The target is a TerB family tellurite resistance protein from Reichenbachiella, or possibly one domain of it.

Target sequence: MTTKPDEITLNVFGKILYALAMADGEVQQEELDELERIVQEDEWAKEIKLSFDSAMELDMDPQIVFFKNVRIFQTLSRDEHMPFFLDLMRRVAEAYDGIVPEEHDLILKFSGKVPGEYLVEMD

Starting binder sequence: MEKEEQLIVIDILLKILDELAKVSDDKEKIFKVKVVLEVLKEDVEEYGDEYQEDRTFDIKEAMKNIKELMQ

Predicted starting complex, target first:
């Protein structure tokens, strides 16, 4: 028996999903179509899509958006809903051209495989 | 908003959240909004005037959440 995640968590995830969809430089129509399908299946996805669409309308920088929101999500969440969030990421990432390496890396960072760790040593 | 204005607004919102914590039963939402604002503050300090529009949107979302907490 699972309860709905709070709206702040859902909004944060929507921006993460936007950054995932932007991994190849633009959001593809197939990804938008899959997200709409998910909204028809799950009420929780409505808030996620609203946040995704806001980030897309503002053309937010996907790298900054991802790092910021994953950090927030990981701090906020001990969420039993992680399988739900991961399934959404997989479905959107697969929608256009299968999961490319950039999307795979982002999903791993989100899932905590590389938990909150940032590669800050730059050249 | 400019970097200095963003910092001032974030600090004011954090102070409002501290006061709301004394009277509101919704302590979990207050905590979550505080986390968002603290990350935004670090973002301003890291990037300055870069990504101002993205950050302004996020600050406005936090203000909306705080407004809802006050109702």
């Amino acid at each position: 028996m699972t309860t709905k995640p709070d709206e702040i968590t859902l909004n944060v995830f929507g921006k993460i999903l936007y950054a995932l969809a932007m991994a190849d430089g633009e959001v593809q129509q197939e990804e938008l179509d899959e997200l709409e399908r998910i909204v028809q299946e799950d009420e929780w996805a409505k808030e996620i899509k609203l946040s995704f669409d806001s980030a897309m309308e503002l053309d937010m920088d996907p790298q900054i958006v991802f790092f910021k929101n994953v950090r927030i999500f990981q701090t906020l969440s001990r969420d039993e809903h992680m399988p739900f969030f991961l399934d959404l990421m997989r479905r959107v990432a697969e929608a256009y051209d299968g999961i490319v390496p950039e999307e795979h890396d982002l999903i791993l960072k989100f899932s905590g495989k590389v938990p909150g760790e940032y590669l800050v040593e730059m050249d | 908003m400019e970097k200095e204005e963003q910092l001032i607004v974030i600090d004011i919102l954090l102070k409002i959240l501290d006061e709301l914590a004394k009277v509101s039963d919704d302590k979990e939402k207050i905590f979550k909004v505080k986390v968002v604002l603290e990350v935004l503050k670090e973002d301003v300090e890291e990037y300055g005037d870069e990504y101002q529009e993205d950050r302004t949107f996020d600050i406005k979302e936090a203000m909306k959440n705080i407004k809802e907490l006050m109702q």

Every structure and binding outcome here is a computational prediction, with no experimental measurement behind it.

Problem: In the starting binder, V33 grazes target I8, V36 rests on target I72, and Y47 lies against target I64. Would V33L, V36I and Y47M be a step backward?

Solution: Yes, predicted binding worsens. L33 gains a hold on I8 and I36 stays on I72, but M47 nearly loses I64, and binder D54 drops its hydrogen bond to the target D61 backbone. Methionine may cover I64 less well than a flat ring. The starting design remains the current lead.

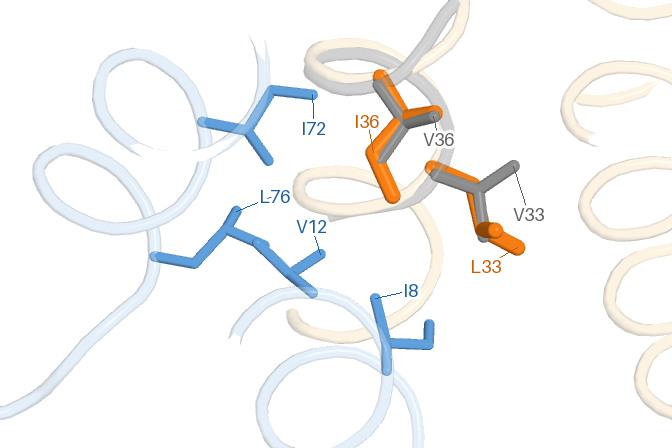
V36I and V33L near target I8, V12, I72 and L76, with old side chains gray, new ones orange and target residues blue. In every panel, a dashed line is a polar contact in that particular model; the discussion ignores those that don't recur across predictions.

Problem: Binder K32 forms a salt bridge with target D6 and touches I8 and L76. Binder D54 meets target M60 and the D61 backbone, while R55 has no steady partner. Should K32R, D54E and R55Q raise or lower binding?

Solution: Raise it, the prediction says, and all three mutations carry forward. R32 and E54 keep their predecessors' contacts, although R32 approaches the like-charged target R78, and Q55 stays free. Elsewhere, binder D43 reaches target K68 and binder E53 reaches target L58. The contacts don't single out a cause.

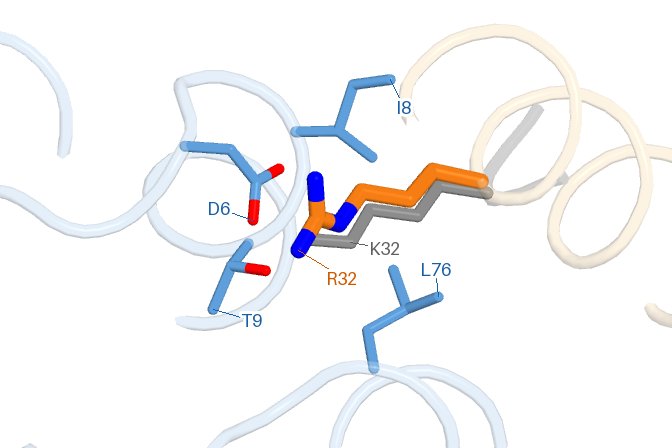
K32R beside target D6, I8, T9 and L76.

Problem: Binder D58 pairs with target K68, and binder N65 touches target I8. Is it true that D58E and N65Y would leave binding unaffected?

Solution: No, modelled binding rises, making this the current lead. E58 keeps the salt bridge, Y65 spans target E7 and I8, and binder K29 now pairs with E7. The broad ring and the added charge pair may both help.

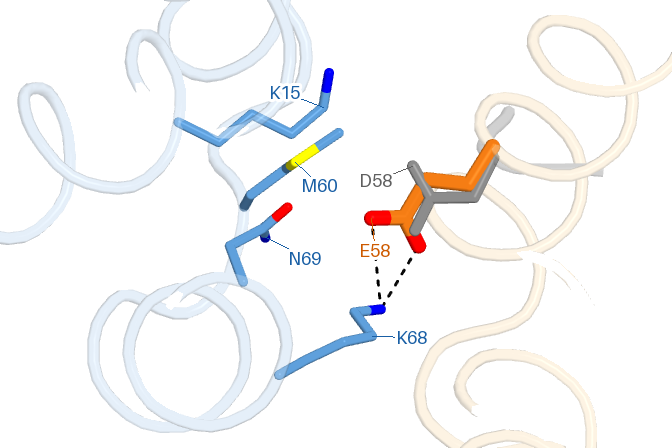
D58E among target K15, M60, K68 and N69.

Problem: Binder Y47 sits on target I64, E58 pairs with target K68, and Y65 covers target E7 and I8. Would Y47F, E58Q and Y65D set the binder back?

Solution: Yes, predicted binding falls sharply, so the current lead stays. F47 still meets I64. Q58 touches target K15 but offers K68 only a hydrogen bond, and D65 keeps only I8. Losing a charge pair while putting an acid near the acidic E7 is a plausible cause.

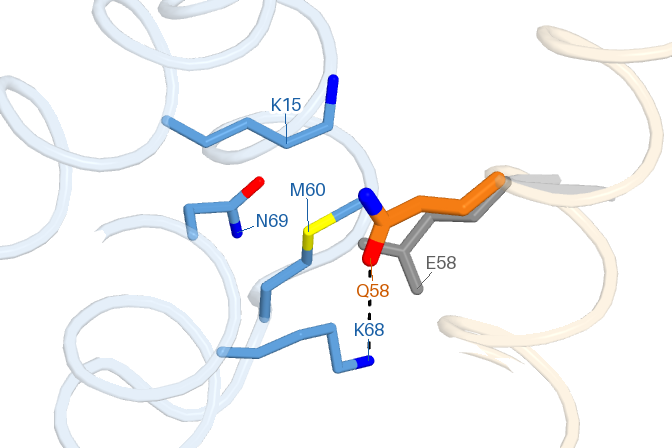
E58Q with target K15, M60, K68 and N69.

Problem: Binder R32 pairs with target D6, E53 touches target L58, and F57 nestles against target S54, L58 and M60. Would R32E, E53D and F57W be expected to strengthen or weaken binding?

Solution: Weaken it, most likely, and they are dropped. W57 adds target K15 to its contacts and D53 loses L58. The likeliest culprit is E32, which turns attraction to D6 into repulsion, with binder E28 now close to that acid too.

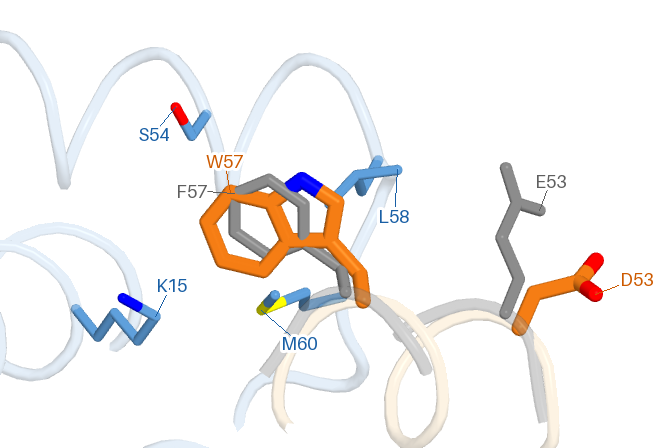
F57W and E53D near target K15, S54, L58 and M60.

Problem: Binder F31 brushes target T75 and L76, while binder E61 hydrogen-bonds to target N11 and pairs with K15. Would binding be indifferent to F31M and E61P?

Solution: No, predicted binding plunges, and the pair is discarded. The model cannot place this binder reliably, so its contacts are unknown. Proline removes the charge that suits K15 and probably disrupts the binder's third helix.

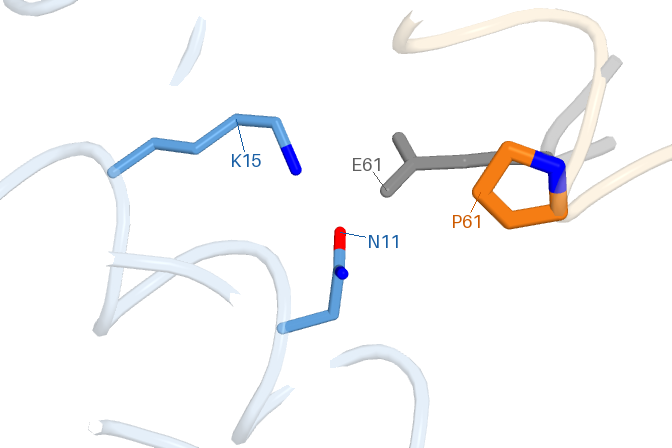
E61P near target N11 and K15, with the variant laid onto the earlier design's pose.

Problem: Binder Y51, in a loop, lies on target D61 and I64 and hydrogen-bonds to D61. Binder F57 covers target S54, L58 and M60. Would Y51F and F57N be a step backward?

Solution: Yes, a large one in the prediction, and neither is kept. F51 stays in place but lacks the hydroxyl for the hydrogen bond. N57 retains only L58, and a small polar side chain seems a poor cover for this largely greasy patch.

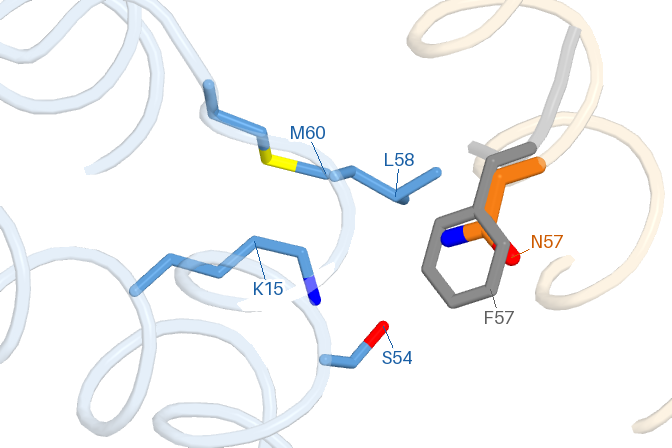
F57N facing target K15, S54, L58 and M60.

Problem: Binder E42 forms a salt bridge with target R71, and binder E68 sits near the like-charged target E7. Compared with the current lead, would E42L and E68F raise or lower binding?

Solution: Lower it steeply, by the model's estimate, so both are dropped. L42 hardly reaches R71, F68 finds no steady partner, and binder K29 loses its pairing with E7. The lost salt bridges probably outweigh any relief from repulsion.

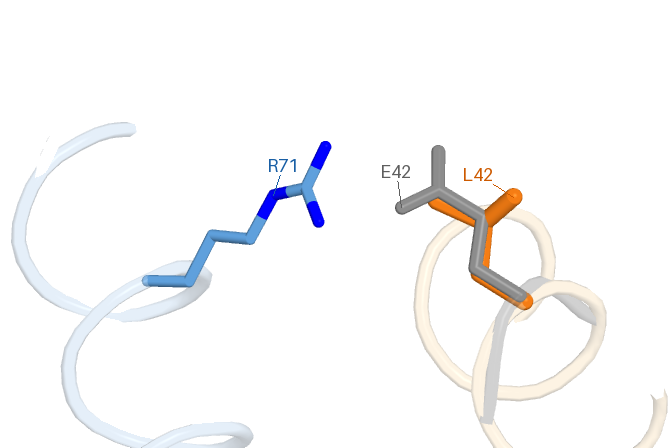
E42L next to target R71.

Problem: Binder Y51 hydrogen-bonds to target D61 and touches I64, while binder Y65 lies across target E7 and I8. Is it true that Y51W and Y65T would make no difference?

Solution: No, computed binding drops a long way, and the current lead holds. W51 touches the same residues without the hydrogen bond, and T65 only skims I8. Threonine is probably too short to replace a ring here.

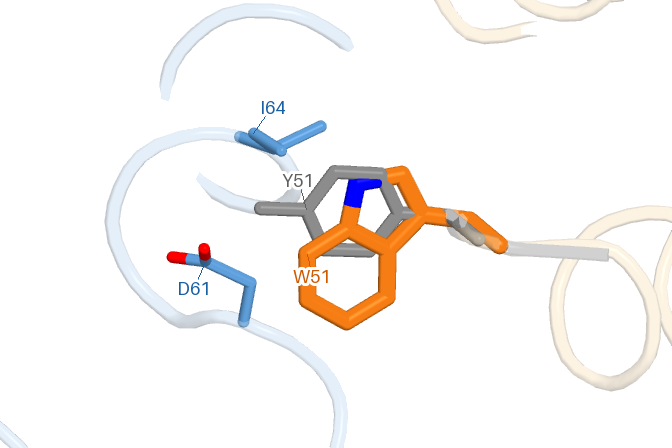
Y51W against target D61 and I64.

Problem: Binder E42 pairs with target R71, and binder F57 contacts target S54, L58 and M60. Would E42Q and F57M cost the binder ground?

Solution: Yes, predicted binding worsens, and they are set aside. Q42 reduces the salt bridge to a hydrogen bond, and M57 keeps L58 and M60 but loses S54. Each looks like a partial substitute, preserving some contact without the charge or the ring.

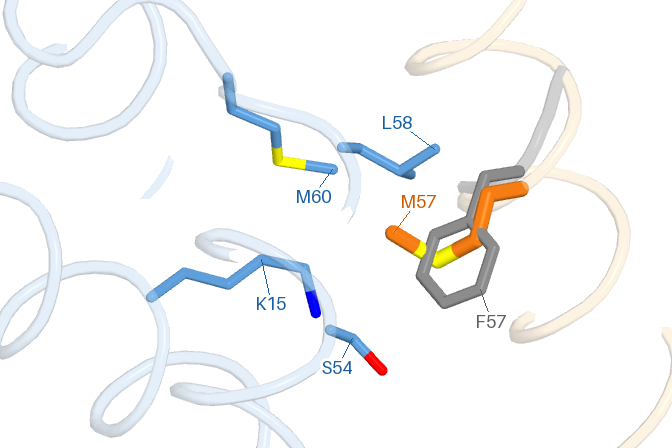
F57M with target K15, S54, L58 and M60.

Problem: Binder V39 touches target K68, R71 and I72. Binder E58 pairs with K68, and binder E68 is near target E7. Should V39I, E58F and E68F push binding up or down?

Solution: Far down, the model predicts, and none is kept. F58 spreads over target K15, M60 and K68, but I39 loses K68, F68 has no steady contact, and binder Y51 loses its hydrogen bond. Extra nonpolar contact apparently cannot replace an acid facing K68.

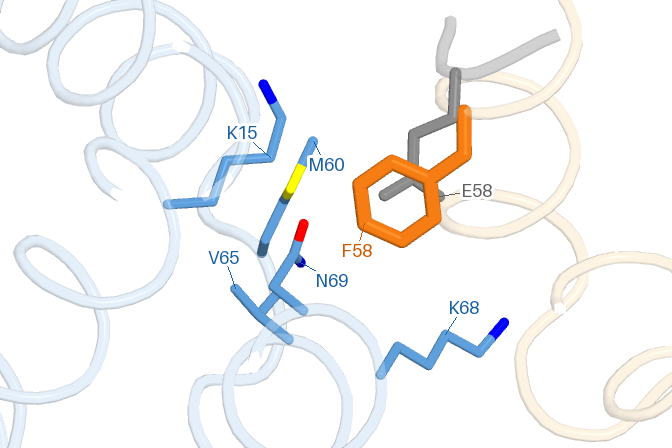
E58F among target K15, M60, V65, K68 and N69.

Problem: Binder E38 has no steady target contact, and binder E53 touches target L58. Would E38K and E53L leave binding where it is?

Solution: No, predicted binding improves, and this becomes the current lead. L53 gives up L58, but K38 settles against target M122, joined by binder F31 and K34. Lysine's long carbon chain can lie along methionine, and its charge may suit the target's acidic tail, though the mutations' shares can't be separated.

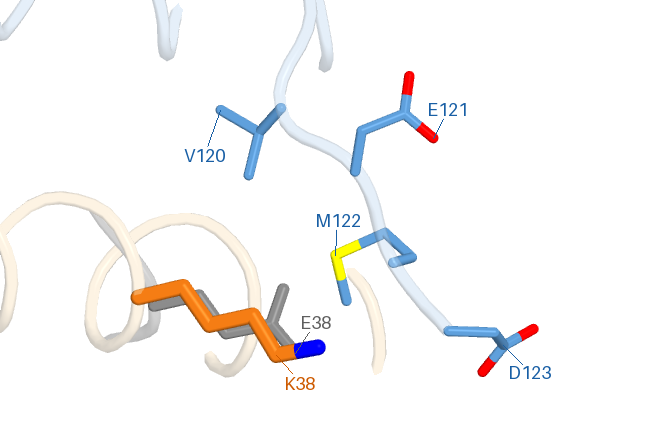
E38K beside target V120, E121, M122 and D123.

Problem: Binder D43 and E58 now both form salt bridges with target K68. Would D43Q and E58F be a step backward?

Solution: Yes, a major one in the prediction, with no trustworthy bound arrangement, so the pair is dropped. Together the mutations strip K68 of both acidic partners, which may explain the loss.

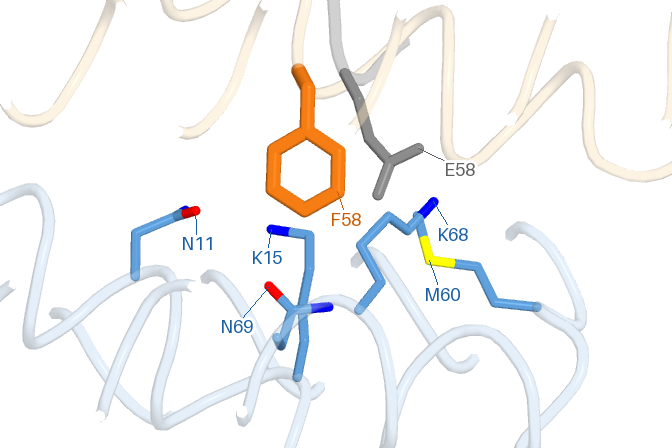
E58F near target N11, K15, M60, K68 and N69, overlaid on the earlier design's pose.

Problem: Binder R32 pairs with target D6 and touches L76. Binder V35 sits among target I72, T75, L76, V120 and M122. Would R32K and V35A be expected to raise or lower binding?

Solution: Lower it, most likely, leaving the current lead in place. K32 preserves arginine's contacts, but A35 only grazes T75 and L76, and binder F31 and K34 come off M122. Alanine probably leaves this hydrophobic cluster underfilled.

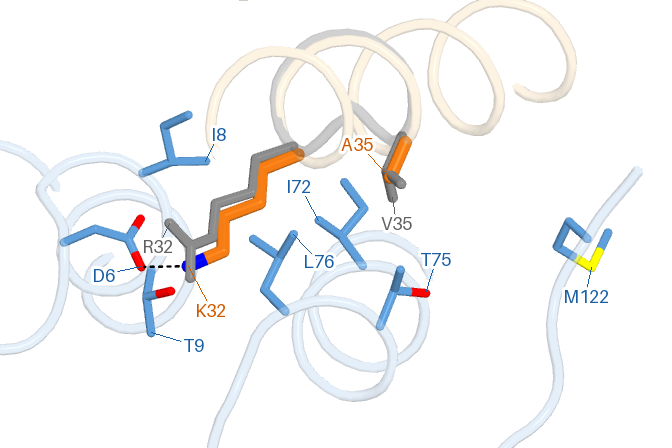
R32K and V35A near target D6, I8, I72, T75, L76 and M122.

Problem: Binder F31 rests on target L76 and M122, while binder E42 and E58 pair with target R71 and K68, respectively. Is it true that F31L, E42W and E58Y would leave binding unaffected?

Solution: No, predicted binding collapses, and all three are discarded. No dependable placement emerges, but swapping acids for bulky neutral rings likely deprives R71 and K68 of the charge they favor.

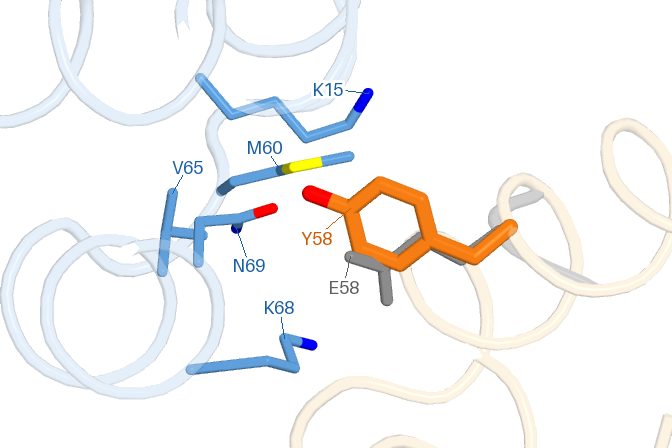
E58Y near target K15, M60, V65, K68 and N69, with the variant placed on the earlier design's pose.

Problem: Binder K29 pairs with target E7, and binder Y51 lies on target D61 and I64. Would K29F and Y51F set the binder back?

Solution: Yes, predicted binding is much weaker, and neither is kept. The model cannot settle on a bound position. Phenylalanine can't form K29's salt bridge, and the Y51 hydroxyl may matter too, although it makes no hydrogen bond to the target in the current lead.

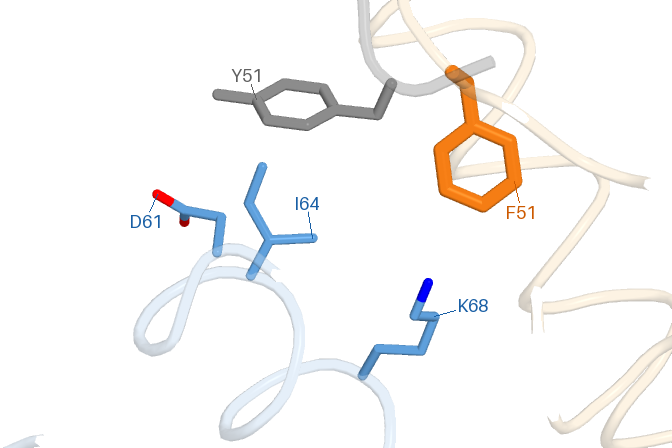
Y51F near target D61, I64 and K68, superimposed on the earlier design's pose.

Problem: Binder R32 pairs with target D6, and binder V39 touches target K68, I72 and V120. Should R32H and V39W strengthen or weaken binding?

Solution: Weaken it, according to the model, so the current lead stands. H32 gives D6 a hydrogen bond in place of the salt bridge. W39 meets target R71 and I72 but leaves K68 and V120, and binder F31 and K34 lose M122. The large ring may crowd out the target's tail.

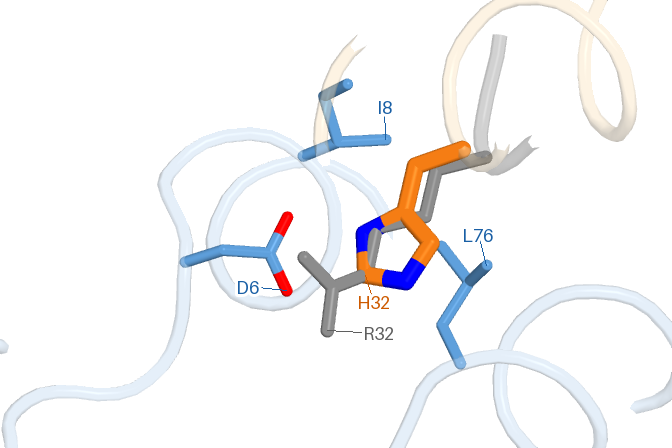
R32H beside target D6, I8 and L76.

Problem: Binder R32 pairs with target D6, V33 grazes target I8, and E61 engages target N11 and K15. Would binding be untouched by R32Y, V33Y and E61W?

Solution: No, computed binding falls drastically, and they are dropped. The binder's position is too uncertain to read contacts from. Removing the charged partners of D6 and K15 could explain it, as could the added bulk.

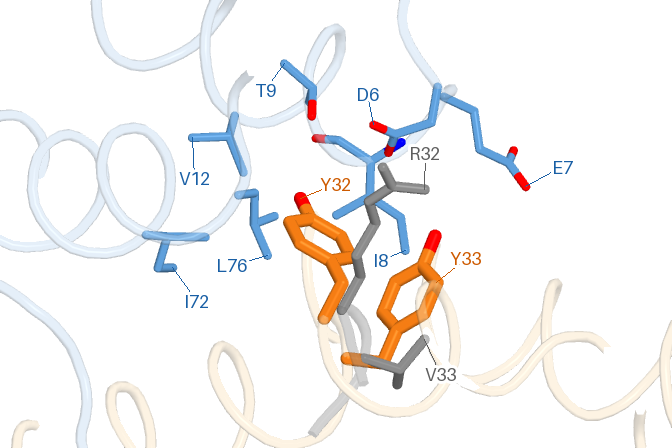
R32Y and V33Y near target D6, E7, I8, V12, I72 and L76, laid onto the earlier design's pose.

Problem: Binder E28 has no steady partner, D43 pairs with target K68, and Y65 covers target E7 and I8. Would E28D, D43N and Y65W be a step backward?

Solution: No, predicted binding more or less stands still, and the current lead is retained. D28 stays free, N43 hydrogen-bonds to K68, and W65 adds target N11. The charge at 43 may be dispensable while E58 remains, or tryptophan may offset its loss.

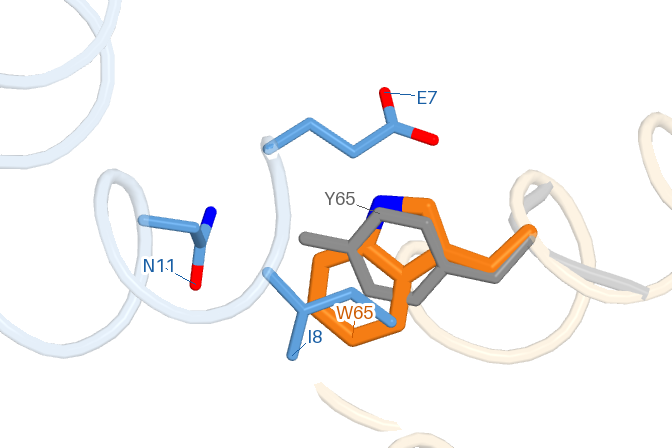
Y65W against target E7, I8 and N11.

The best design overall carries K32R, E38K, E53L, D54E, R55Q, D58E and N65Y. It is predicted to bind far better than the start, with a confidently modelled interface.

Final binder sequence: MEKEEQLIVIDILLKILDELAKVSDDKEKIFRVKVVLKVLKEDVEEYGDEYQLEQTFEIKEAMKYIKELMQ

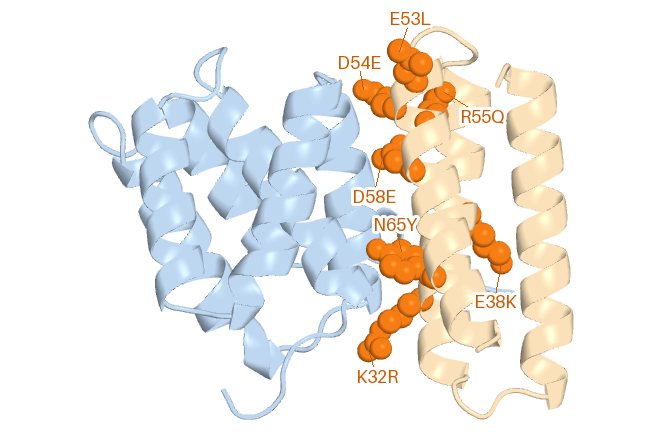
The final complex, with the target pale blue, the binder pale orange, and side chains that differ from the start as orange spheres.

So what does this target want? Every trial combines mutations, so preferences at single positions are inferences. The predictions favor a compact hydrophobic center on the binder's second helix, with valines at 35, 36 and 39 against the target surface around I72, and F31, K34 and K38 reaching target M122.

Around that center, they favor matched charges: binder K29 and R32 facing target E7 and D6, and acids at binder 42, 58 and 61 facing target R71, K68 and K15. Aromatic rings complete the interface, with binder Y47 and Y51 on target I64, F57 on target L58 and M60, and tyrosine or perhaps tryptophan at binder 65 over target E7 and I8.

The predictions disfavor trading those charges for neutral or greasy side chains, placing an acid at 32, shrinking 35, 57 or 65, enlarging 39, replacing Y51, and putting proline in the third helix.